Mutating an antibody Fv against a bacterial STAS domain-containing protein

The target is a bacterial STAS domain-containing protein: MTSTSLEHEDLREDLRRIRLGGRLDMVGVGEIELRFTSLAASKPMRVLVDLTGVSFLASVGLRCIIHSARAQEQKGGRMALLVGDNTLVRSTLETVGVSDIIPVCSDEASAIDALSG

The starting Fv, with heavy and light chains each numbered sequentially: VH: QVQLVQSGAEVKKPGSSVKVSCKASGGKYGIYFVGWVRQAPGQGLEWVGSVTAKLGKANYARKFQGRVTITADKSSNIAYMELTSLRFEDTAVYYCARPSDELLDPWNPLLRQVMAVWGQGTTVTVSS VL: QSALTQPPSASGSPGQSVTISCTGTYNDGEELEDVSWYQQHAGKVPKLMIFEVSKRPSGVPDRFSGSKSGNTASLTVSGLQAEDEADYYCSSFYLSSIITVFGGGTKLTVL

Every structure and outcome here is a computer prediction, and none has been measured.

What does heavy p.Asp105Pro+p.Pro106Leu do to the starting design? Result: the modelled interface deteriorates severely, and no reliable pose emerges. Neither CDR-H3 residue had a steady target contact. Moving a proline changes the shapes a backbone can adopt, so the pair may disturb the loop that presents heavy Trp107 to the target.

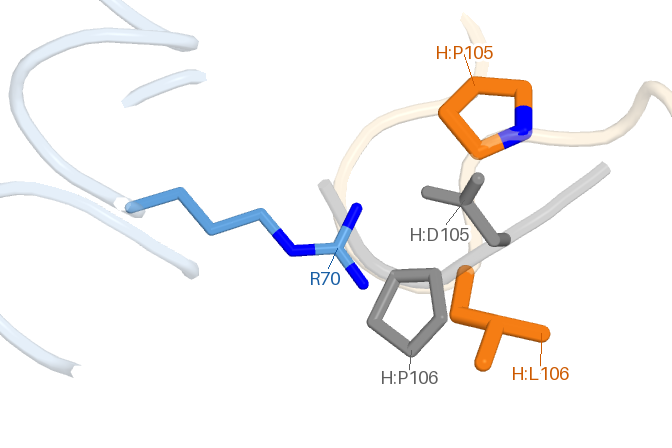
Heavy p.Asp105Pro+p.Pro106Leu laid onto the earlier pose near target Arg70, with old side chains gray, new ones orange and target residues blue. Here and below, any dashes link polar atoms that lie close in one sampled model; a bond that most other predictions lack is treated as absent in the text.

How does light p.Leu32Ile+p.Ile98Met fare? Result: predicted binding is stronger, and this becomes the running best. Position 32 in CDR-L1 has no steady contact in either form, while Met98 in CDR-L3 rests on target Thr95 as isoleucine did. Elsewhere, heavy Asp105 gains a salt bridge to target Arg70, and light Glu33 settles against the like-charged target Asp25. Any benefit may be indirect, and neither mutation can claim it alone.

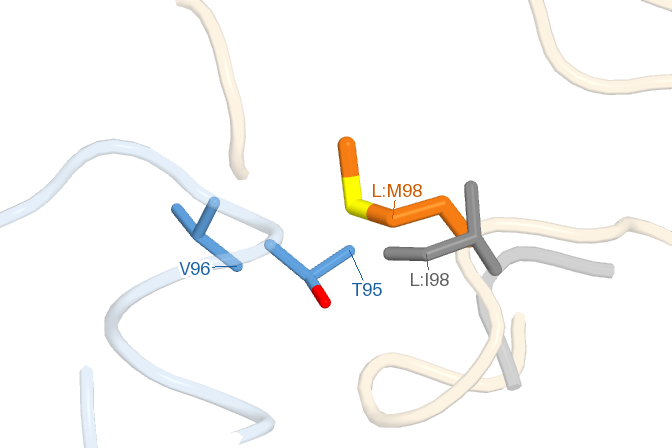
Light p.Ile98Met beside target Thr95 and Val96.

What follows from light p.Glu30Tyr+p.Leu95Thr? Result: predicted binding is much weaker. Leu95 in CDR-L3 lay against target Leu57, Ala58, Ser59, Leu62, Thr92 and Val96. The smaller, polar threonine hydrogen-bonds to the target's Ser59 backbone but packs only against Ser59 and Leu62. Light Tyr30 also loses glutamate's contact with target Phe56, though the reduced hydrophobic cover at 95 seems the likelier cause.

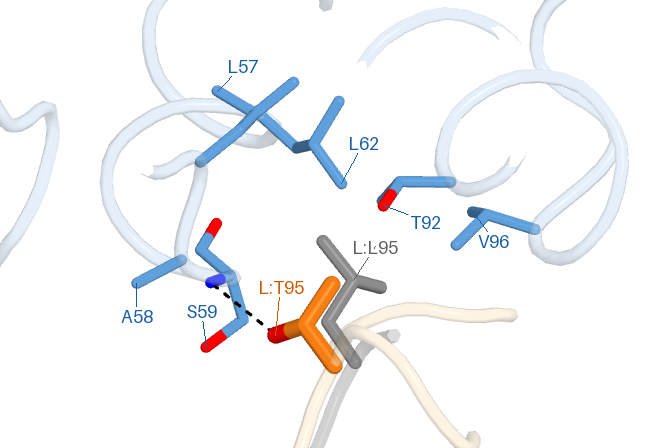
Light p.Leu95Thr among target Leu57, Ala58, Ser59, Leu62, Thr92 and Val96.

What about heavy p.Leu110Ile with light p.Asp34Lys+p.Ser96Arg? Result: the set is predicted to be highly damaging, leaving no dependable pose. Previously, heavy Leu110 touched target Val96, light Ser96 grazed target Thr92, and light Asp34 formed a salt bridge with target Arg63. Lysine could turn that attraction into repulsion, but the three effects cannot be separated.

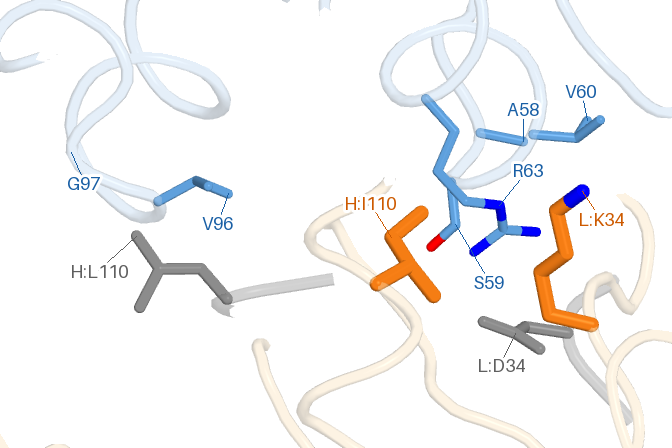
Light p.Asp34Lys and heavy p.Leu110Ile laid onto the earlier pose, near target Ser59, Arg63 and Val96.

What happens with heavy p.Trp107Gln alone? Result: predicted binding is reduced. The tryptophan spread across target Ile66, Ala69, Arg70, Glu73 and Ile101. Glutamine reaches only Arg70 among these, although it adds hydrogen bonds there. The pose shifts, and heavy Leu110 and Leu111 lose hydrophobic contacts. This helical surface appears to prefer a broad ring to extra polar bonds.

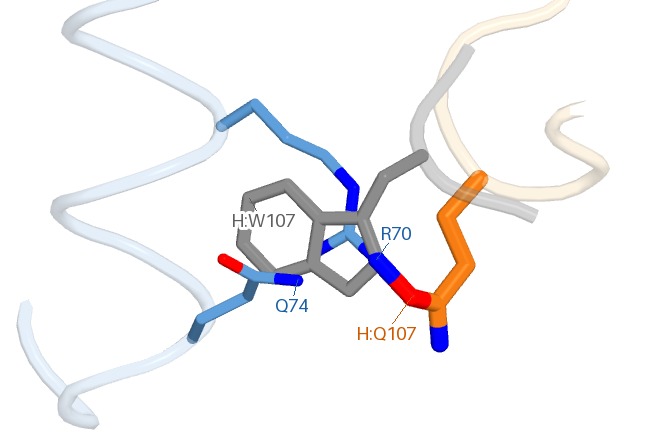
Heavy p.Trp107Gln near target Arg70 and Gln74, with the old binder laid onto the new pose.

Where does heavy p.Leu55Asn+p.Gln113Phe with light p.Ile99Lys lead? Result: the modelled interface improves, giving a new running best. Heavy Phe113 packs against target Val96, where glutamine had no steady partner. Heavy Asn55 in CDR-H2 brushes target Thr95 instead of Val96 and Asp100, and light position 99 stays out of contact. As the pose shifts, heavy Pro109 meets target Ile66 and heavy Arg112 hydrogen-bonds to the target's Val96 backbone, while the salt bridge to target Arg70 goes. An aromatic ring suits the nonpolar valine, but its share of the gain is unknown.

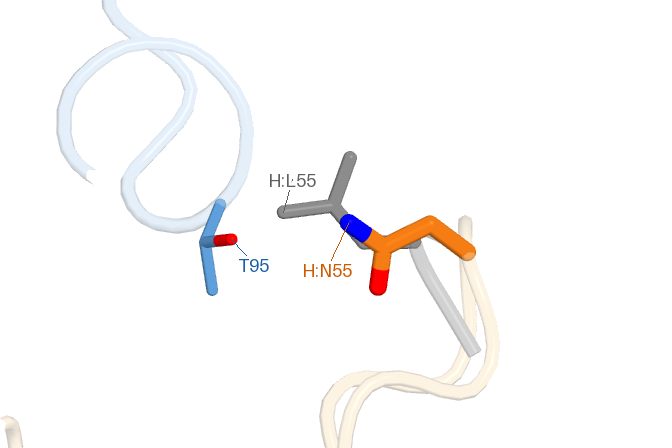
Heavy p.Leu55Asn near target Thr95, with the old binder laid onto the new pose.

What comes of heavy p.Leu110Arg with light p.Gly29Ser? Result: predicted binding is weaker. Leucine packed against target Ser59 and Leu62. Arginine hydrogen-bonds to Ser59 but brings its positive charge close to target Arg63, a plausible penalty. Light Ser29 skims more of the target than glycine did, without any firm contact.

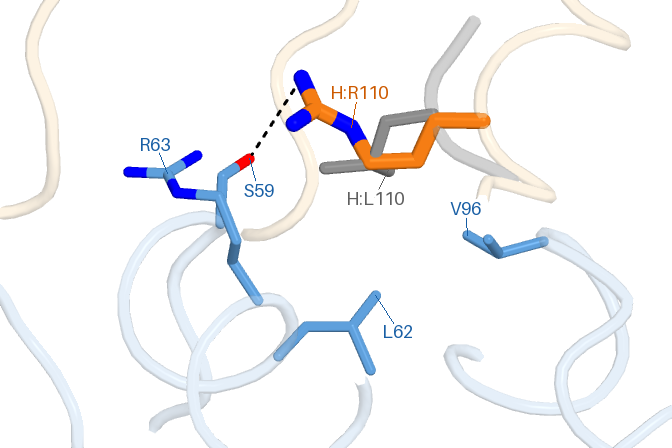
Heavy p.Leu110Arg with target Ser59, Leu62, Arg63 and Val96.

How does the design respond to light p.Glu30Met+p.Glu31Ile? Result: predicted binding is essentially unchanged, and the running best stays. Light Glu30 leaned on target Phe56 and light Glu31 grazed target Met26. Neither replacement holds a steady contact, suggesting that these CDR-L1 contacts contribute little.

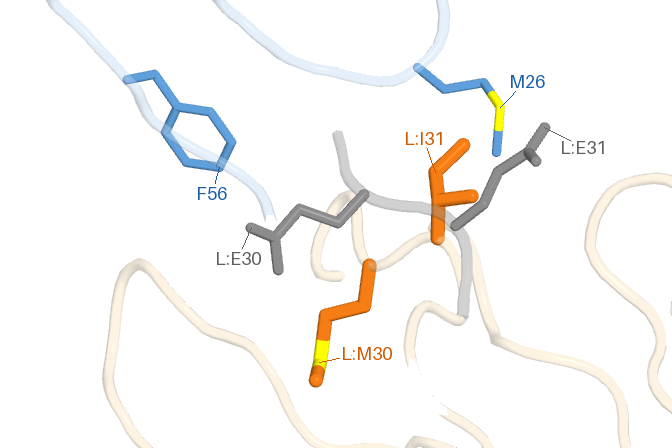
Light p.Glu30Met+p.Glu31Ile near target Met26 and Phe56.

And light p.Glu30Gly by itself? Result: it is predicted to be tolerated, though it is not kept. Removing the side chain removes the contact with target Phe56 at no evident cost. That strengthens the suspicion that light position 95 drove the loss when both positions changed together.

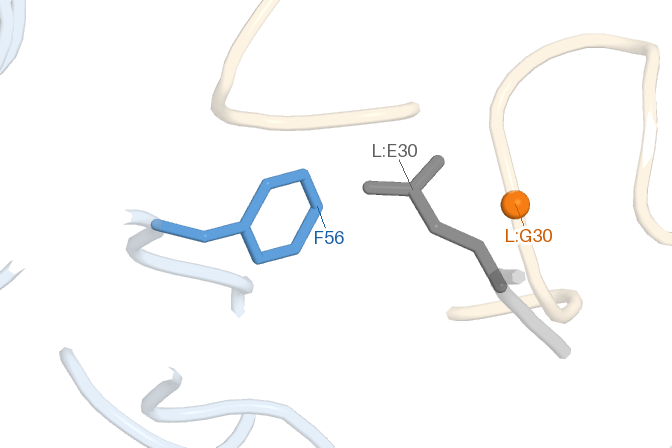
Light p.Glu30Gly beside target Phe56.

What is the effect of heavy p.Trp107Leu with light p.Asp34Glu+p.Glu52Leu? Result: the modelled interface deteriorates sharply. Heavy Leu107 retains only target Arg70 from tryptophan's wide footprint. Light Glu34 preserves the salt bridge to target Arg63, while light Leu52 in CDR-L2 gives up a faint contact with that arginine. Hydrophobicity alone seems insufficient at 107, although removing an acid near Arg63 may also matter.

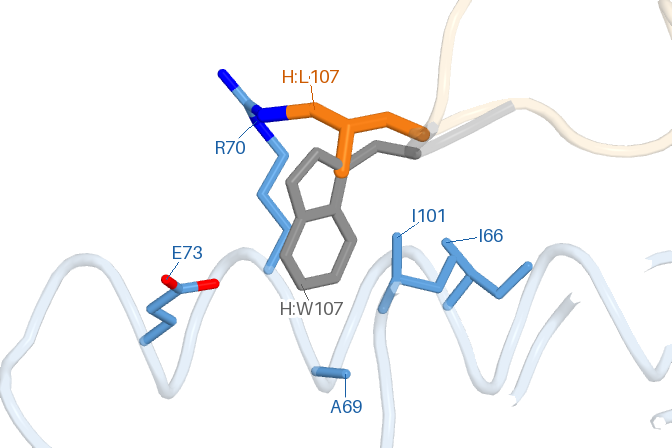
Heavy p.Trp107Leu with target Ile66, Ala69, Arg70, Glu73 and Ile101.

Does light p.Ser96Gly make a difference? Result: predicted binding is about the same, so serine remains. It packed against target Phe56, whereas glycine only skirts Phe56, Leu57 and Ala58. Other contacts come and go, with heavy Leu110 gaining target Val96 as light Met98 loses it. The serine hydroxyl appears dispensable.

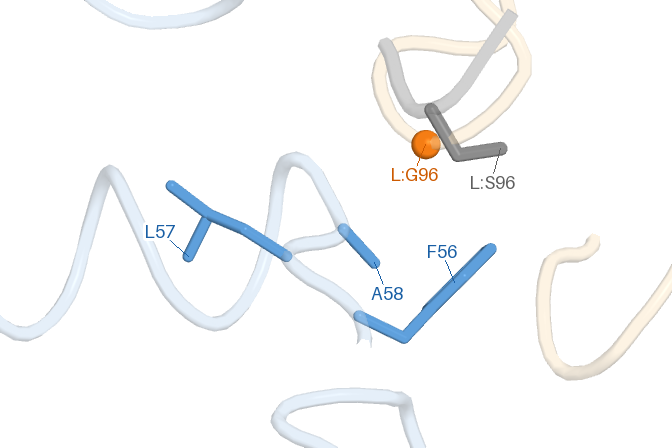
Light p.Ser96Gly near target Phe56, Leu57 and Ala58.

What does light p.Thr100His bring? Result: it is predicted to be advantageous and joins the running best. Neither side chain at this CDR-L3 position steadily touches the target. However, heavy Thr52 now meets target Thr95, heavy Leu110 reaches target Arg63, and heavy Arg112 trades packing on target Val96 for a salt bridge with target Asp100. Histidine may adjust how the loops sit, but the contacts do not show how.

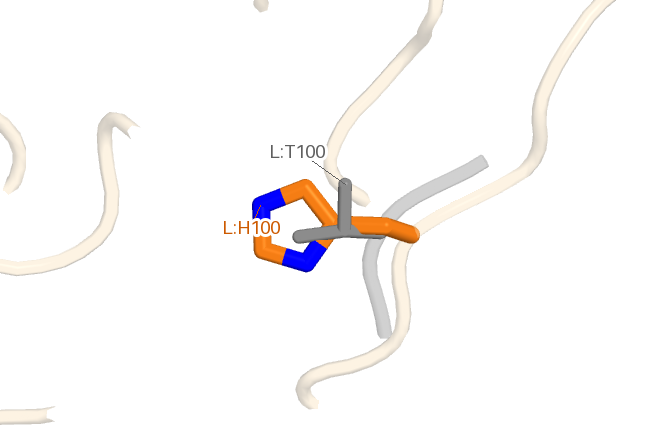
Light p.Thr100His, with no target residue close enough to be drawn.

How does heavy p.Trp107Lys+p.Leu110Phe with light p.Leu95Tyr turn out? Result: predicted binding is greatly reduced. Heavy Lys107 keeps target Ile101 and a backbone hydrogen bond to Arg70, but loses the packing along Ala69, Arg70 and Glu73. Heavy Phe110 exchanges target Ser59 for Ile66. Light Tyr95 gains target Val96 while losing Leu57, Ala58 and Thr92, so a larger ring need not fit better. Any of the three could contribute.

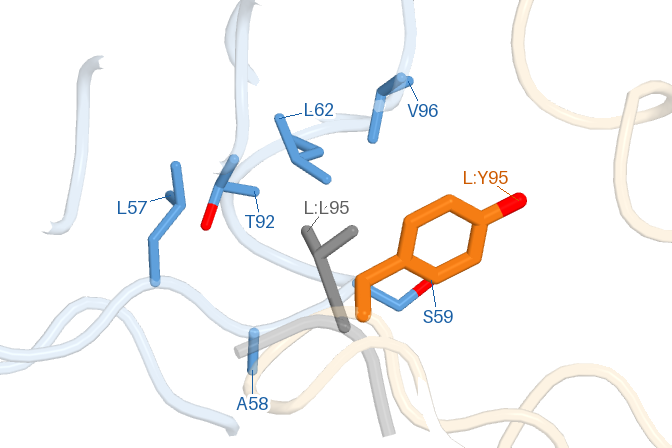
Light p.Leu95Tyr among target Leu57, Ala58, Ser59, Leu62, Thr92 and Val96.

What if light p.Met98Ile restores the starting residue? Result: the reversal is predicted to be tolerated, and methionine stays. Isoleucine keeps the contact with target Thr95 and drops the one with Val96. Either hydrophobic side chain seems adequate here, which cautions against crediting methionine for the earlier gain.

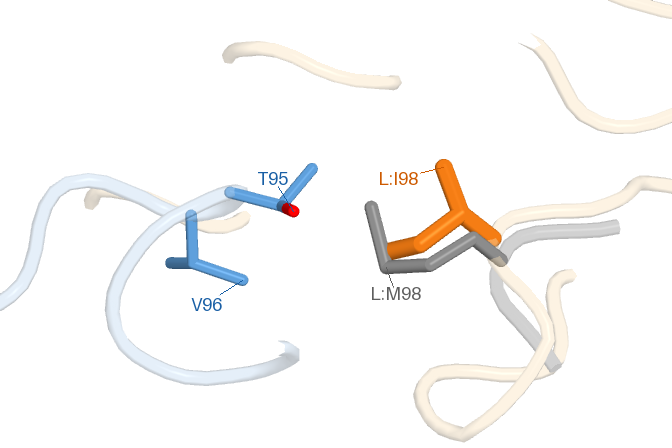
Light p.Met98Ile beside target Thr95 and Val96.

Where does heavy p.Phe113Leu with light p.Leu95Ser leave the design? Result: predicted binding is far weaker. Heavy Leu113 no longer reaches target Val96. Light Ser95 replaces leucine's extensive packing with backbone-involving hydrogen bonds to target Leu57, Ser59 and Thr92. As with threonine, polar bonds seem a poor substitute for nonpolar cover, though the loss at 113 may share responsibility.

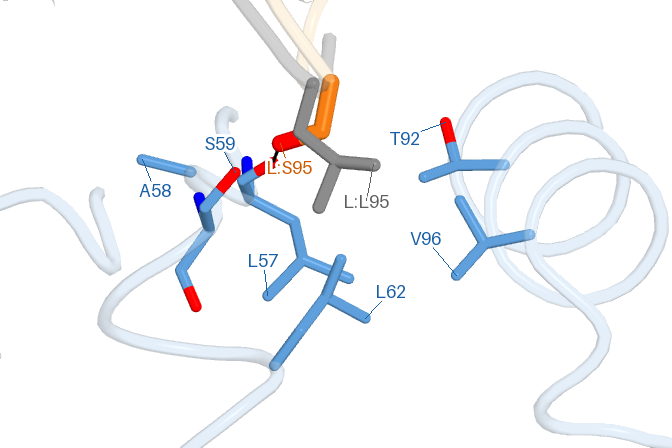
Light p.Leu95Ser among target Leu57, Ala58, Ser59, Leu62, Thr92 and Val96.

What about heavy p.Phe113Trp with light p.Glu31Phe? Result: the pair is predicted to be damaging. Despite its size, heavy Trp113 only grazes target Val96, while light Phe31 touches target Met26 as glutamate did. Heavy Arg112 also loses its salt bridge to target Asp100. Phenylalanine may fit position 113 better than either leucine or tryptophan, though neither is tested alone.

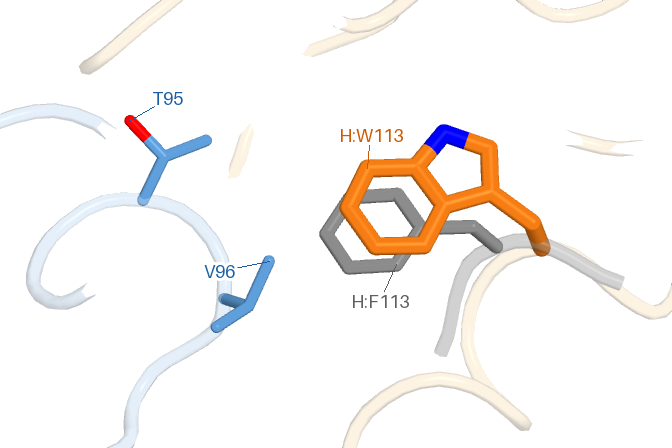
Heavy p.Phe113Trp near target Thr95 and Val96.

What results from heavy p.Lys54Arg+p.Leu110Ser with light p.Glu33Pro? Result: the modelled interface deteriorates. Heavy Arg54 in CDR-H2 keeps lysine's salt bridge to target Asp100 and adds contacts with Glu94, Gly97 and Ser99. However, heavy Ser110 loses target Ser59, Leu62 and Arg63, and light Pro33 forfeits glutamate's hydrogen bonds to target Ser59. These losses probably outweigh whatever arginine offers.

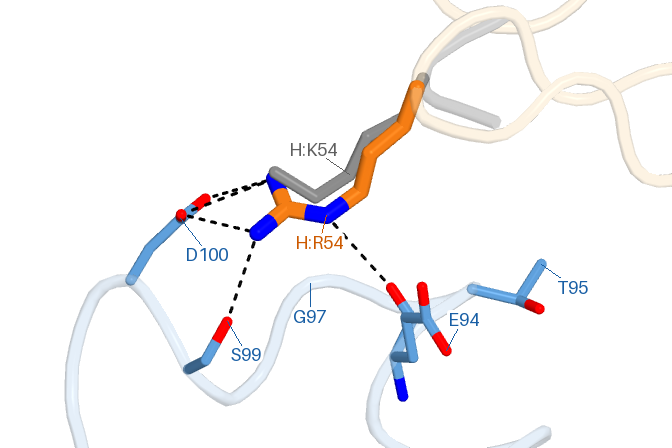
Heavy p.Lys54Arg with target Glu94, Thr95, Gly97, Ser99 and Asp100.

The overall best carries heavy p.Leu55Asn+p.Gln113Phe and light p.Leu32Ile+p.Ile98Met+p.Ile99Lys+p.Thr100His, and its predicted binding is much stronger than at the start, with a confidently modelled interface: VH: QVQLVQSGAEVKKPGSSVKVSCKASGGKYGIYFVGWVRQAPGQGLEWVGSVTAKNGKANYARKFQGRVTITADKSSNIAYMELTSLRFEDTAVYYCARPSDELLDPWNPLLRFVMAVWGQGTTVTVSS VL: QSALTQPPSASGSPGQSVTISCTGTYNDGEEIEDVSWYQQHAGKVPKLMIFEVSKRPSGVPDRFSGSKSGNTASLTVSGLQAEDEADYYCSSFYLSSMKHVFGGGTKLTVL

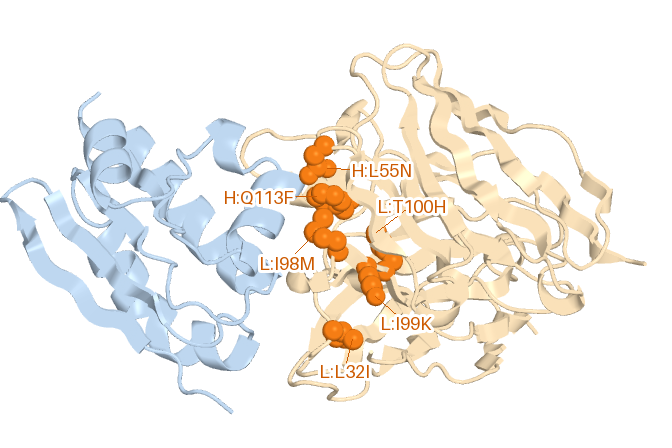
The final complex, with the target pale blue, the binder pale orange and side chains that differ from the start as orange spheres.

So what does this target want? The predictions favor a hydrophobic center: a broad aromatic at heavy 107 across target Ala69, Arg70, Glu73 and Ile101, leucine at light 95 over target Leu57 to Ser59, Leu62 and Thr92, and leucine at heavy 110 beside target Leu62. They also favor phenylalanine at heavy 113 against target Val96, and methionine or isoleucine at light 98 against target Thr95. Of the central three, only heavy 107 is tested alone.

Around that center, the favored design places acidic light Asp34 and Glu52 at target Arg63, basic heavy Lys54 and Arg112 at target Asp100, and light Glu33 where it hydrogen-bonds to target Ser59. Light 30, 31 and 96 allow some variation, and light His100 shows that a residue outside the contact surface can matter. The predictions argue against trading broad packing for hydrogen bonds, bringing positive charge near target Arg63, or moving the proline just before heavy Trp107.